# Fitting a nanobody to a Bifidobacterium endonuclease

How do you grip a surface that is both greasy and charged? On this Bifidobacterium endonuclease, exposed leucine and valine side chains lie among arginines, next to a loop offering backbone hydrogen bonds. A binder must cover the hydrocarbon without stranding polar groups away from water.

Target: MLDRNWRSRYGELDVVALSPERTVLFVEVKTRRGIRYGVPQEAVTARKQANLRRAGVQWLLAAEHRLSHNGIRFDVISIVVPAGGKPVVRHIREAF

Starting nanobody: EVQLVESGGGLVQAGGSLRLSCVASGIISGLDYMAWYRQPPGNERDWVATIYGRKTNYADSVKGRFTVSRDNAKNTLYLQMNSLEPEDTATYYCWDFMKNIWGQGTLVTVSS

Folding the sequences together gives this model.
């Protein structure tokens, strides 16, 4: 993991990581609790997606972030915790 | 519909220079969040430079030798490559962060 909760003027990057394949991952983590199974978790809005992309560029522009990598990717980790149940985790690769 | 088209690649001797261009087609006013990547033959793609506004960042391997710039009037991103080395041989791609689109690439070959 390269960073977490990294703040920019455009918002916060929840997780920044480097994959084994050398892709820089910007991961949005969404958690909802107490919902019944089958209720869709809200998608990342188009405005939020654009702001997260701008934040990712700011991260890449920081002088200390000159690492070798083959590209970038935006992922979503969705965590749904039903009342009285086990968490359901989905990793949505290249979400946006 | 937006496409990115790289040009300016070719064969150059070590120590030489080339300027690559990346032209955005379609109706866009900005190349605000752009990057250059390169893929050496038989190897994986690697980051070269990022530009946003007046801010730039460069990979250590090219810093001081390569300069990214843009001409908004021409919808064009440039990569000026100086003091070229054989290790700079690669297909060079421009990438638009906001639209998540890649160009087709332009081949640069640096001979010893």
């Amino acid at each position: 993991m390269l960073d977490r909760n990294w703040r920019s003027r455009y918002g916060e990057l929840d997780v920044v990581a480097l994959s084994p394949e050398r892709t820089v991952l910007f991961v949005e983590v969404k958690t909802r609790r107490g919902i019944r199974y089958g209720v869709p978790q809200e998608a990342v809005t188009a405005r939020k997606q654009a702001n997260l992309r701008r934040a990712g560029v700011q991260w890449l522009l920081a002088a200390e972030h000159r690492l070798s990598h083959n590209g970038i990717r935006f992922d979503v980790i969705s965590i749904v915790v039903p009342a009285g149940g086990k968490p359901v985790v989905r990793h949505i690769r290249e979400a946006f | 519909e937006v496409q990115l088209v790289e040009s300016g690649g070719g064969l150059v001797q070590a120590g030489g220079s080339l300027r690559l261009s990346c032209v955005a087609s379609g109706i866009i006013s900005g190349l605000d969040y752009m990057a250059w990547y390169r893929q050496p033959p038989g190897n994986e793609r690697d980051w070269v430079a990022t530009i946003y506004g007046r801010k730039t960042n460069y990979a250590d391997s090219v810093k001081g030798r390569f300069t990214v710039s843009r001409d908004n009037a021409k919808n064009t991103l440039y990569l000026q490559m100086n003091s070229l080395e054989p290790e700079d041989t690669a297909t060079y791609y421009c990438w638009d962060f906001m639209k998540n689109i890649w160009g087709q690439g332009t081949l640069v070959t640096v001979s010893s």

All structures and binding outcomes here are computer predictions, with none measured. Numbering is sequential along each chain, not an antibody scheme. Replacements are always in the binder, and each mutant is made from, and compared with, the running best, initially the starting nanobody.

## The helical face

Problem: Does predicted binding get worse or better with Y to W at position 33, in CDR1?

Solution: Most likely neither. Tryptophan keeps tyrosine's packing against target R54 and V57 and reaches target Y10, while binder Y52 gains a hydrogen bond to target R9. The extra contact brings no evident benefit, so Y33 stays.

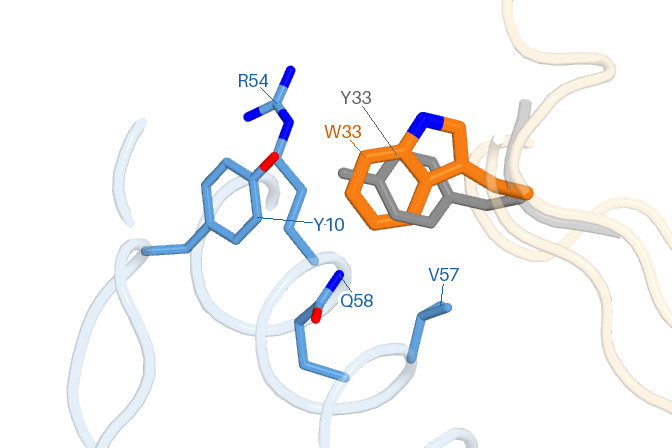
Y to W at position 33 near target Y10, R54 and V57, with the old side chain gray, the new one orange and target residues blue. Dashes in these pictures mark polar contacts in a single prediction; the description keeps to bonds found in a majority of the models.

Problem: Does N to D at position 57, in CDR2, reduce predicted affinity?

Solution: Yes, sharply, leaving no reliable pose. N57 hydrogen-bonds to the backbone of target L60, A62 and H65. Aspartate has a similar shape but lacks the amide's hydrogen donor, and probably presses an unwelcome charge against backbone carbonyls.

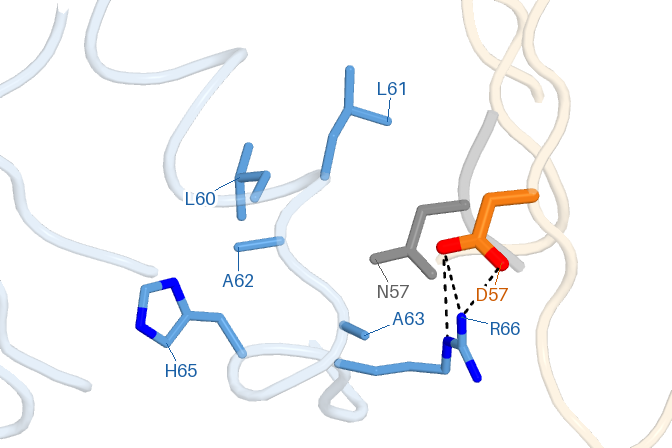
N to D at position 57, with target L60, A62 and H65.

Problem: Is a mutant with Y to D at position 33, Y to L at 52 and N to F at 57 predicted to bind more strongly?

Solution: No, it appears comparable and is set aside. D33 forms a salt bridge with target R54, L52 trades a hydrogen bond to target Y10 for packing, and F57 rests on target L61 without asparagine's backbone bonds. The pose shifts, costing framework contacts with target N70 and G71. Gains and losses may cancel.

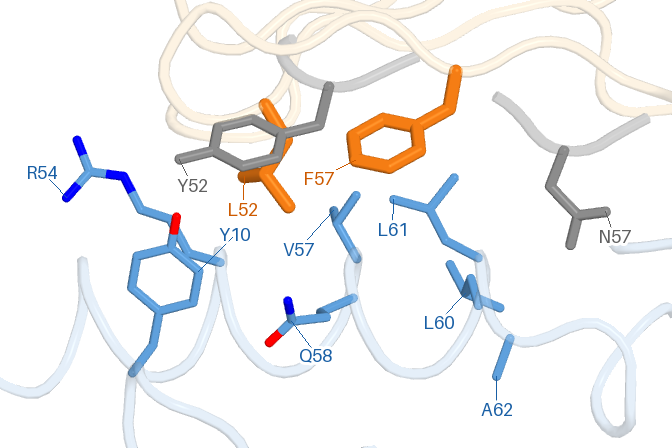
Y to L at position 52 and N to F at 57, with target Y10, Q58 and L61.

Problem: Should we expect Y to R at position 52, with F to Y at 97 and N to P at 100 in CDR3, to enhance or reduce affinity?

Solution: Expect a large reduction, with no dependable pose. F97 ordinarily lies against target V57 and L60, where a hydroxyl may fit poorly. Arginine adds charge to an arginine-rich site, and proline constrains the loop. Any could be responsible.

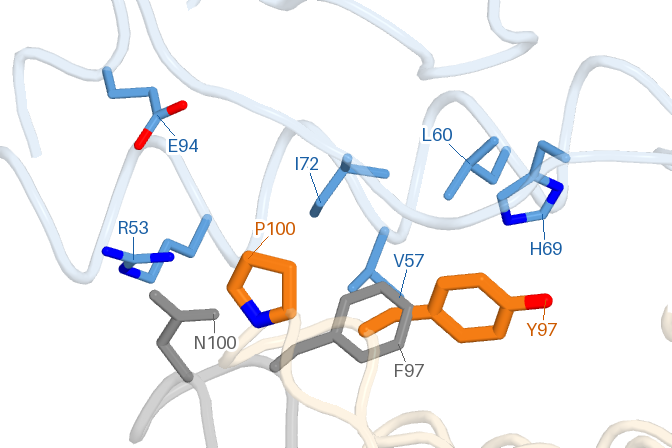
F to Y at position 97 and N to P at 100, with target R53, V57 and L60.

Problem: On predicted binding, do we keep or cut S to P at position 29, K to R at 55 and F to L at 97?

Solution: Cut; modelled binding worsens, in a different pose. Position 29 stays off the interface. R55 adds backbone bonds to target L60 and L61 but approaches the positive target R66. L97 touches target I72, giving up phenylalanine's contacts with R53, V57 and L60, perhaps because it fills that space less well.

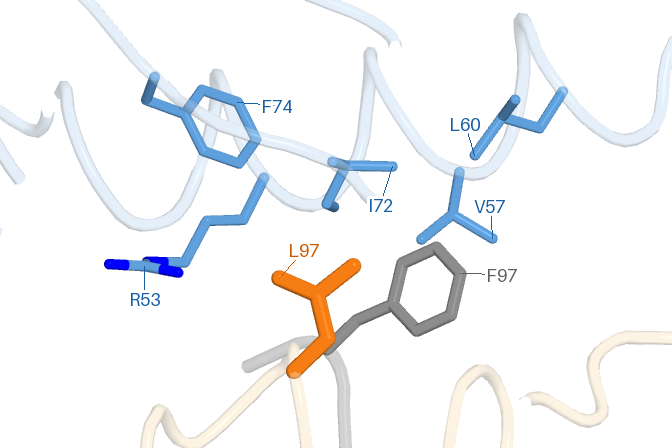
F to L at position 97, with target V57, L60 and I72.

## CDR2 and its neighbours

Problem: Is Y to H at position 58 bad news for predicted binding?

Solution: No, it is good news, and this mutant becomes the running best. Both rings merely graze target R66. Binder D60 now packs against that arginine, so the effect may be indirect, but the contacts offer little explanation.

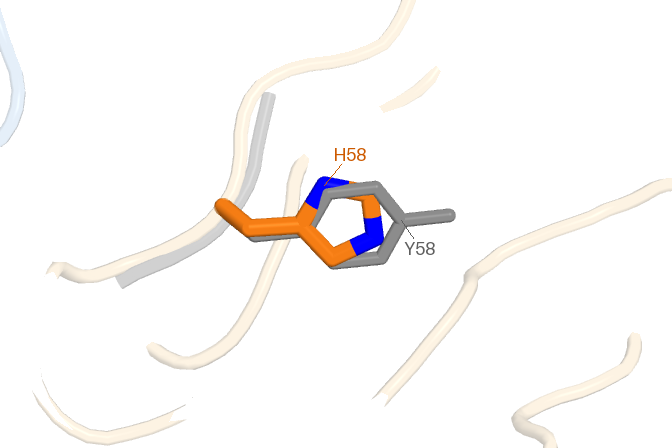
Y to H at position 58, with no target residue near enough to draw.

Problem: Does predicted binding get worse or better with Y to R at position 52, F to W at 97 and N to G at 100?

Solution: Much worse, most likely, and no trustworthy pose emerges. Arginine again displaces a tyrosine that bonds to target Y10 and covers L61. That makes it a suspect, but the larger ring at 97 and the flexible glycine could also contribute.

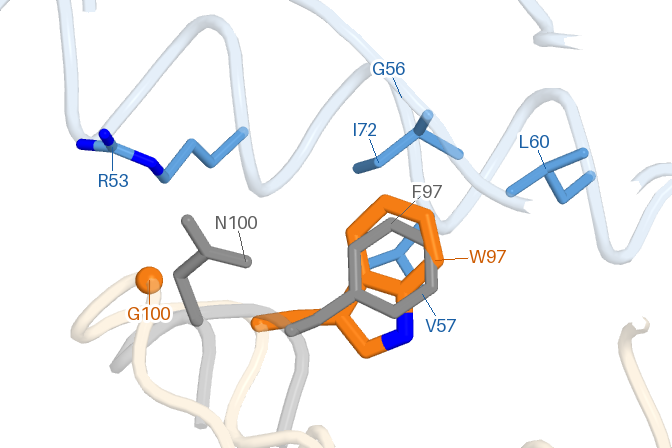
F to W at position 97 and N to G at 100, with target R53, V57 and I72.

Problem: Does H to E at position 58 reduce predicted affinity?

Solution: No, it leaves it about level, and H58 stays. Where histidine only brushes target R66, E58 bonds to it through its own backbone. No salt bridge appears, so the new charge seems to go unused.

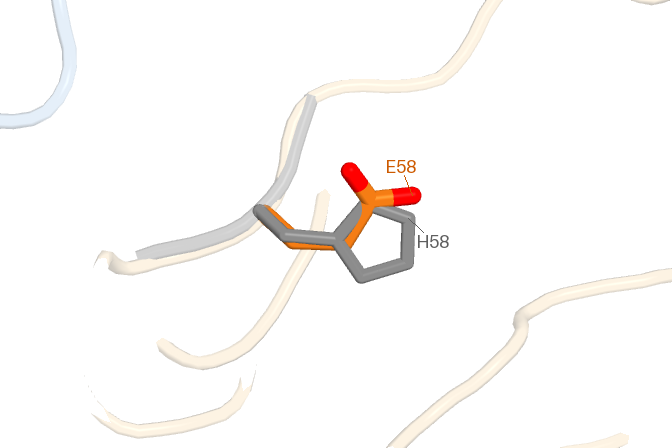
H to E at position 58, with no target residue within drawing range.

Problem: Is the mutant with T to N at position 56 predicted to bind more strongly?

Solution: No, it appears weaker. Both residues scarcely reach target L61, so contacts do not explain this. Threonine's branched side chain may help hold CDR2 in shape.

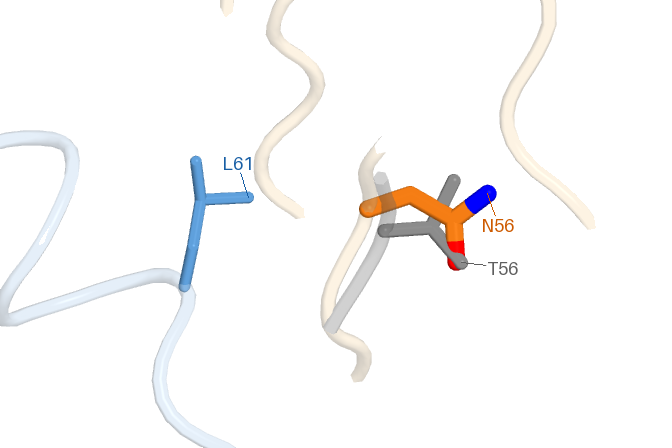
T to N at position 56, beside target L61.

Problem: Are K to I at position 55, N to Y at 57 and M to Y at 98 together expected to enhance or reduce affinity?

Solution: They are expected to reduce it greatly. I55 loses lysine's contact with target L61, Y57 packs but forfeits the backbone bonds, and Y98 reaches target V57 while leaving A50 and R54. Binder T50 also loses target L61. Added hydrophobic bulk seems a poor substitute for the original fit.

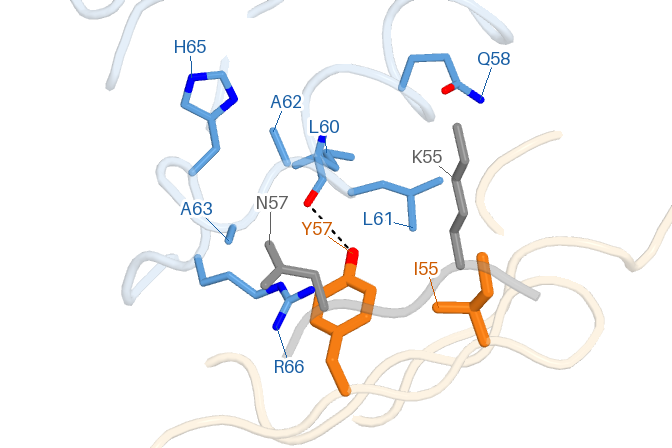
N to Y at position 57 and K to I at 55, with target L61, H65 and R66.

Problem: On predicted binding, do we keep or cut Y to L at position 52, N to G at 57 and F to H at 97?

Solution: Cut; computed binding declines. H97 adds a hydrogen bond to the backbone of target R53 but leaves L60. L52 loses the bond to target Y10, G57 has no side chain for asparagine's bonds, and binder K55 slips off target L61. CDR2 may lose more than CDR3 gains.

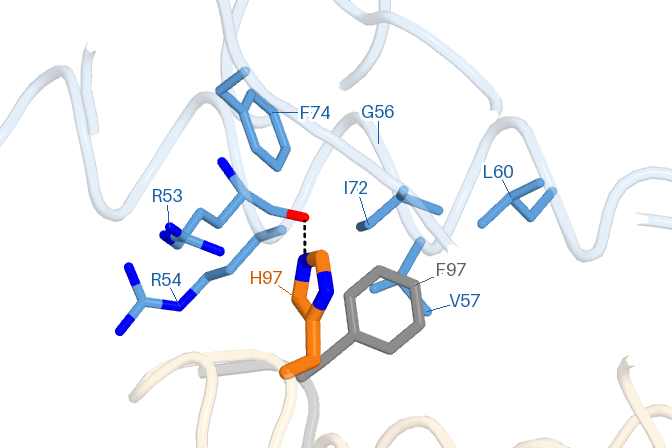
F to H at position 97, with target R53, V57 and F74.

Problem: Is combining S to A at position 29, Y to D at 33 and Y to D at 52 bad news for predicted binding?

Solution: No, it is good news, and all three join H58 in the running best. A29 has no lasting target contact. D33 still touches target V57 but leaves R54, forming no salt bridge this time. D52 still lies against target L61 and switches its hydrogen bond from Y10 to Q58. Small acids plausibly suit this positive neighbourhood, though no single replacement can claim the gain.

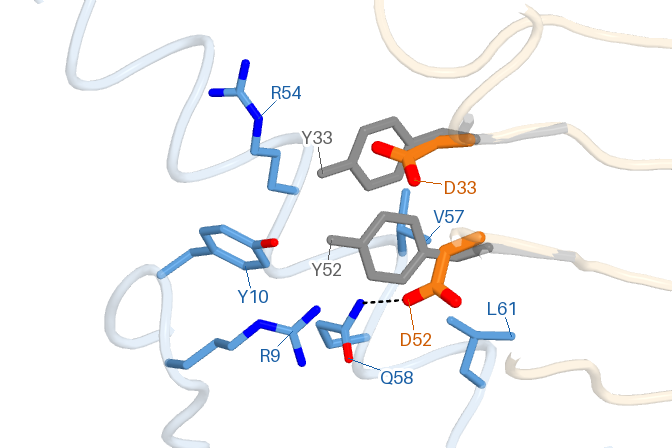
Y to D at positions 52 and 33, with target R54, V57, Q58 and L61.

## CDR3 and the flanking loops

Problem: Does predicted binding get worse or better with T to S at position 56, N to R at 57 and F to W at 97?

Solution: Worse, most likely. W97 extends phenylalanine's packing to target F26, G56 and F74, while S56 remains peripheral. R57, however, swaps asparagine's backbone bonds for one to target L61 and brings positive charge near target R66. Those costs may outweigh the broader packing.

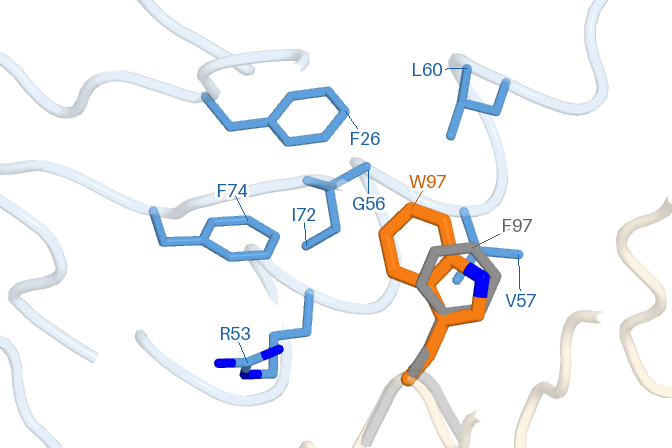
F to W at position 97, with target F26, V57, L60, I72 and F74.

Problem: Does K to E at position 55 reduce predicted affinity?

Solution: Yes, severely, and the model finds no convincing pose. Lysine's long hydrocarbon stem can cover target L61. Glutamate is shorter and may bring charge too near that leucine or binder D52. Acids evidently do not suit every position facing this target.

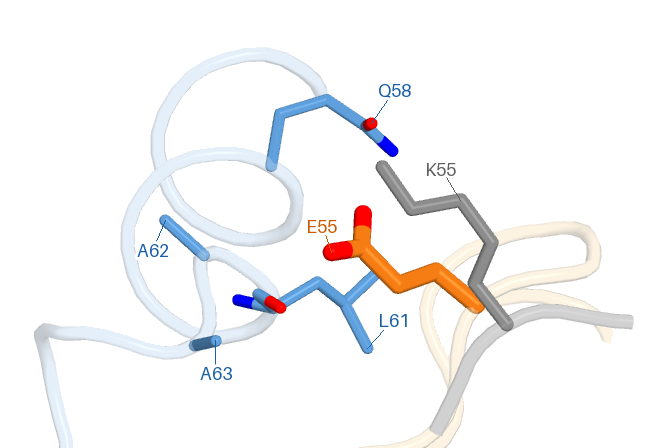
K to E at position 55, laid onto the earlier design's pose near target Q58, L61 and A62.

Problem: Is the mutant with N to K at position 100 predicted to bind more strongly?

Solution: Yes, it appears stronger and becomes the running best. Asparagine hardly touches target R53 and E94, whereas lysine packs against R53 despite their like charges. That packing may outweigh both the repulsion and binder W95's lost contact with target I72.

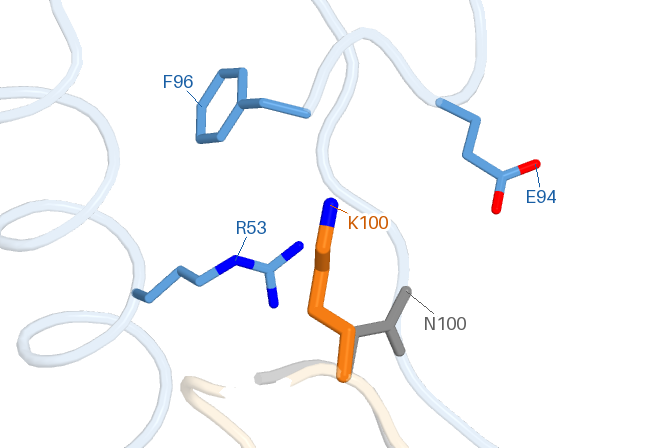
N to K at position 100, with target R53, E94 and F96.

Problem: Is F to D at position 97 expected to enhance or reduce affinity?

Solution: It is expected to reduce it drastically, with no credible pose remaining. F97 covers target V57, L60 and I72. Aspartate removes that cover and would presumably have to shed water to sit among those nonpolar side chains.

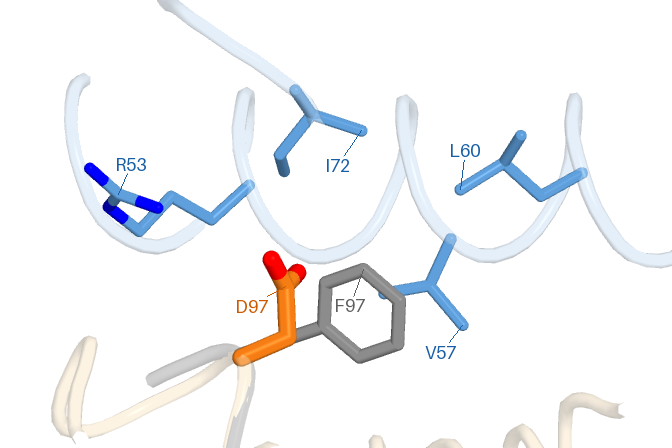
F to D at position 97, laid onto the earlier design's pose near target V57, L60 and I72.

Problem: On predicted binding, do we keep or cut D to E at position 33, T to L at 56 and F to I at 97?

Solution: Cut; modelled binding weakens. E33 still touches target V57, and L56 stays marginal. I97 keeps its backbone bond to target R53 and contact with V57 but loses L60 and I72, while the binder's own R54 nears target R9. Lost packing and charge repulsion could both matter.

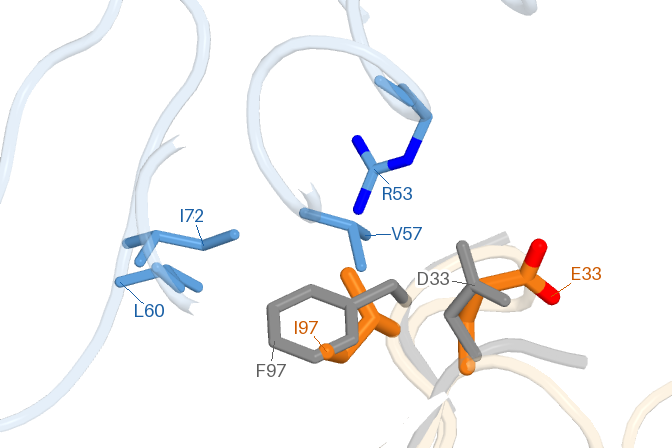
F to I at position 97 and D to E at 33, with target R53, V57, L60 and I72.

## What the target wants

The best design overall carries A29, D33, D52, H58 and K100. It is predicted to bind far better than the start, with a confidently modelled interface.

Final nanobody: EVQLVESGGGLVQAGGSLRLSCVASGIIAGLDDMAWYRQPPGNERDWVATIDGRKTNHADSVKGRFTVSRDNAKNTLYLQMNSLEPEDTATYYCWDFMKKIWGQGTLVTVSS

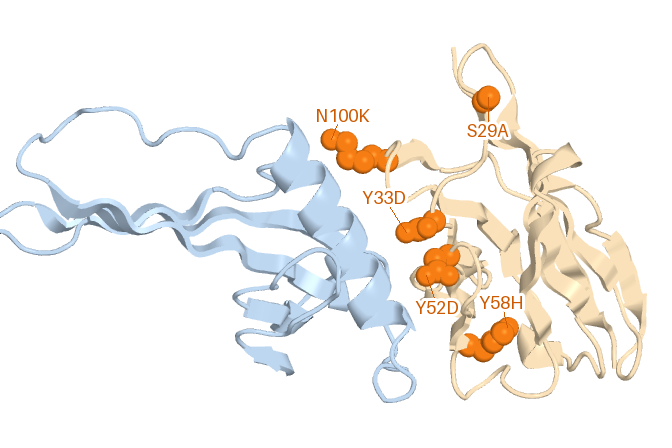
The final complex, with the target pale blue, the binder pale orange and side chains that differ from the start as orange spheres.

The predictions favor retaining the framework's contacts, although no replacement tests them. Binder Y37, R45, D46 and W47 hold the target loop around H69, E44 and D46 pair with target R22, and D60 pairs with target R66.

Along the helix, they favor phenylalanine at binder position 97 to cover target V57, L60 and I72, with M98 and a long lysine at 100 against target R53. In CDR2, they favor asparagine's amide at 57 for backbone bonding, lysine at 55 over target L61, threonine at 56, and histidine or glutamate at 58. Aspartates at 33 and 52 are favored as a set with A29.

The clearest replacements to avoid are aspartate at 57 or 97, glutamate at 55 and asparagine at 56. Arginine at 52 and other substitutes for F97 are suspect, though tried only in combinations. The predictions favor placing charge position by position while preserving nonpolar cover and backbone hydrogen bonds.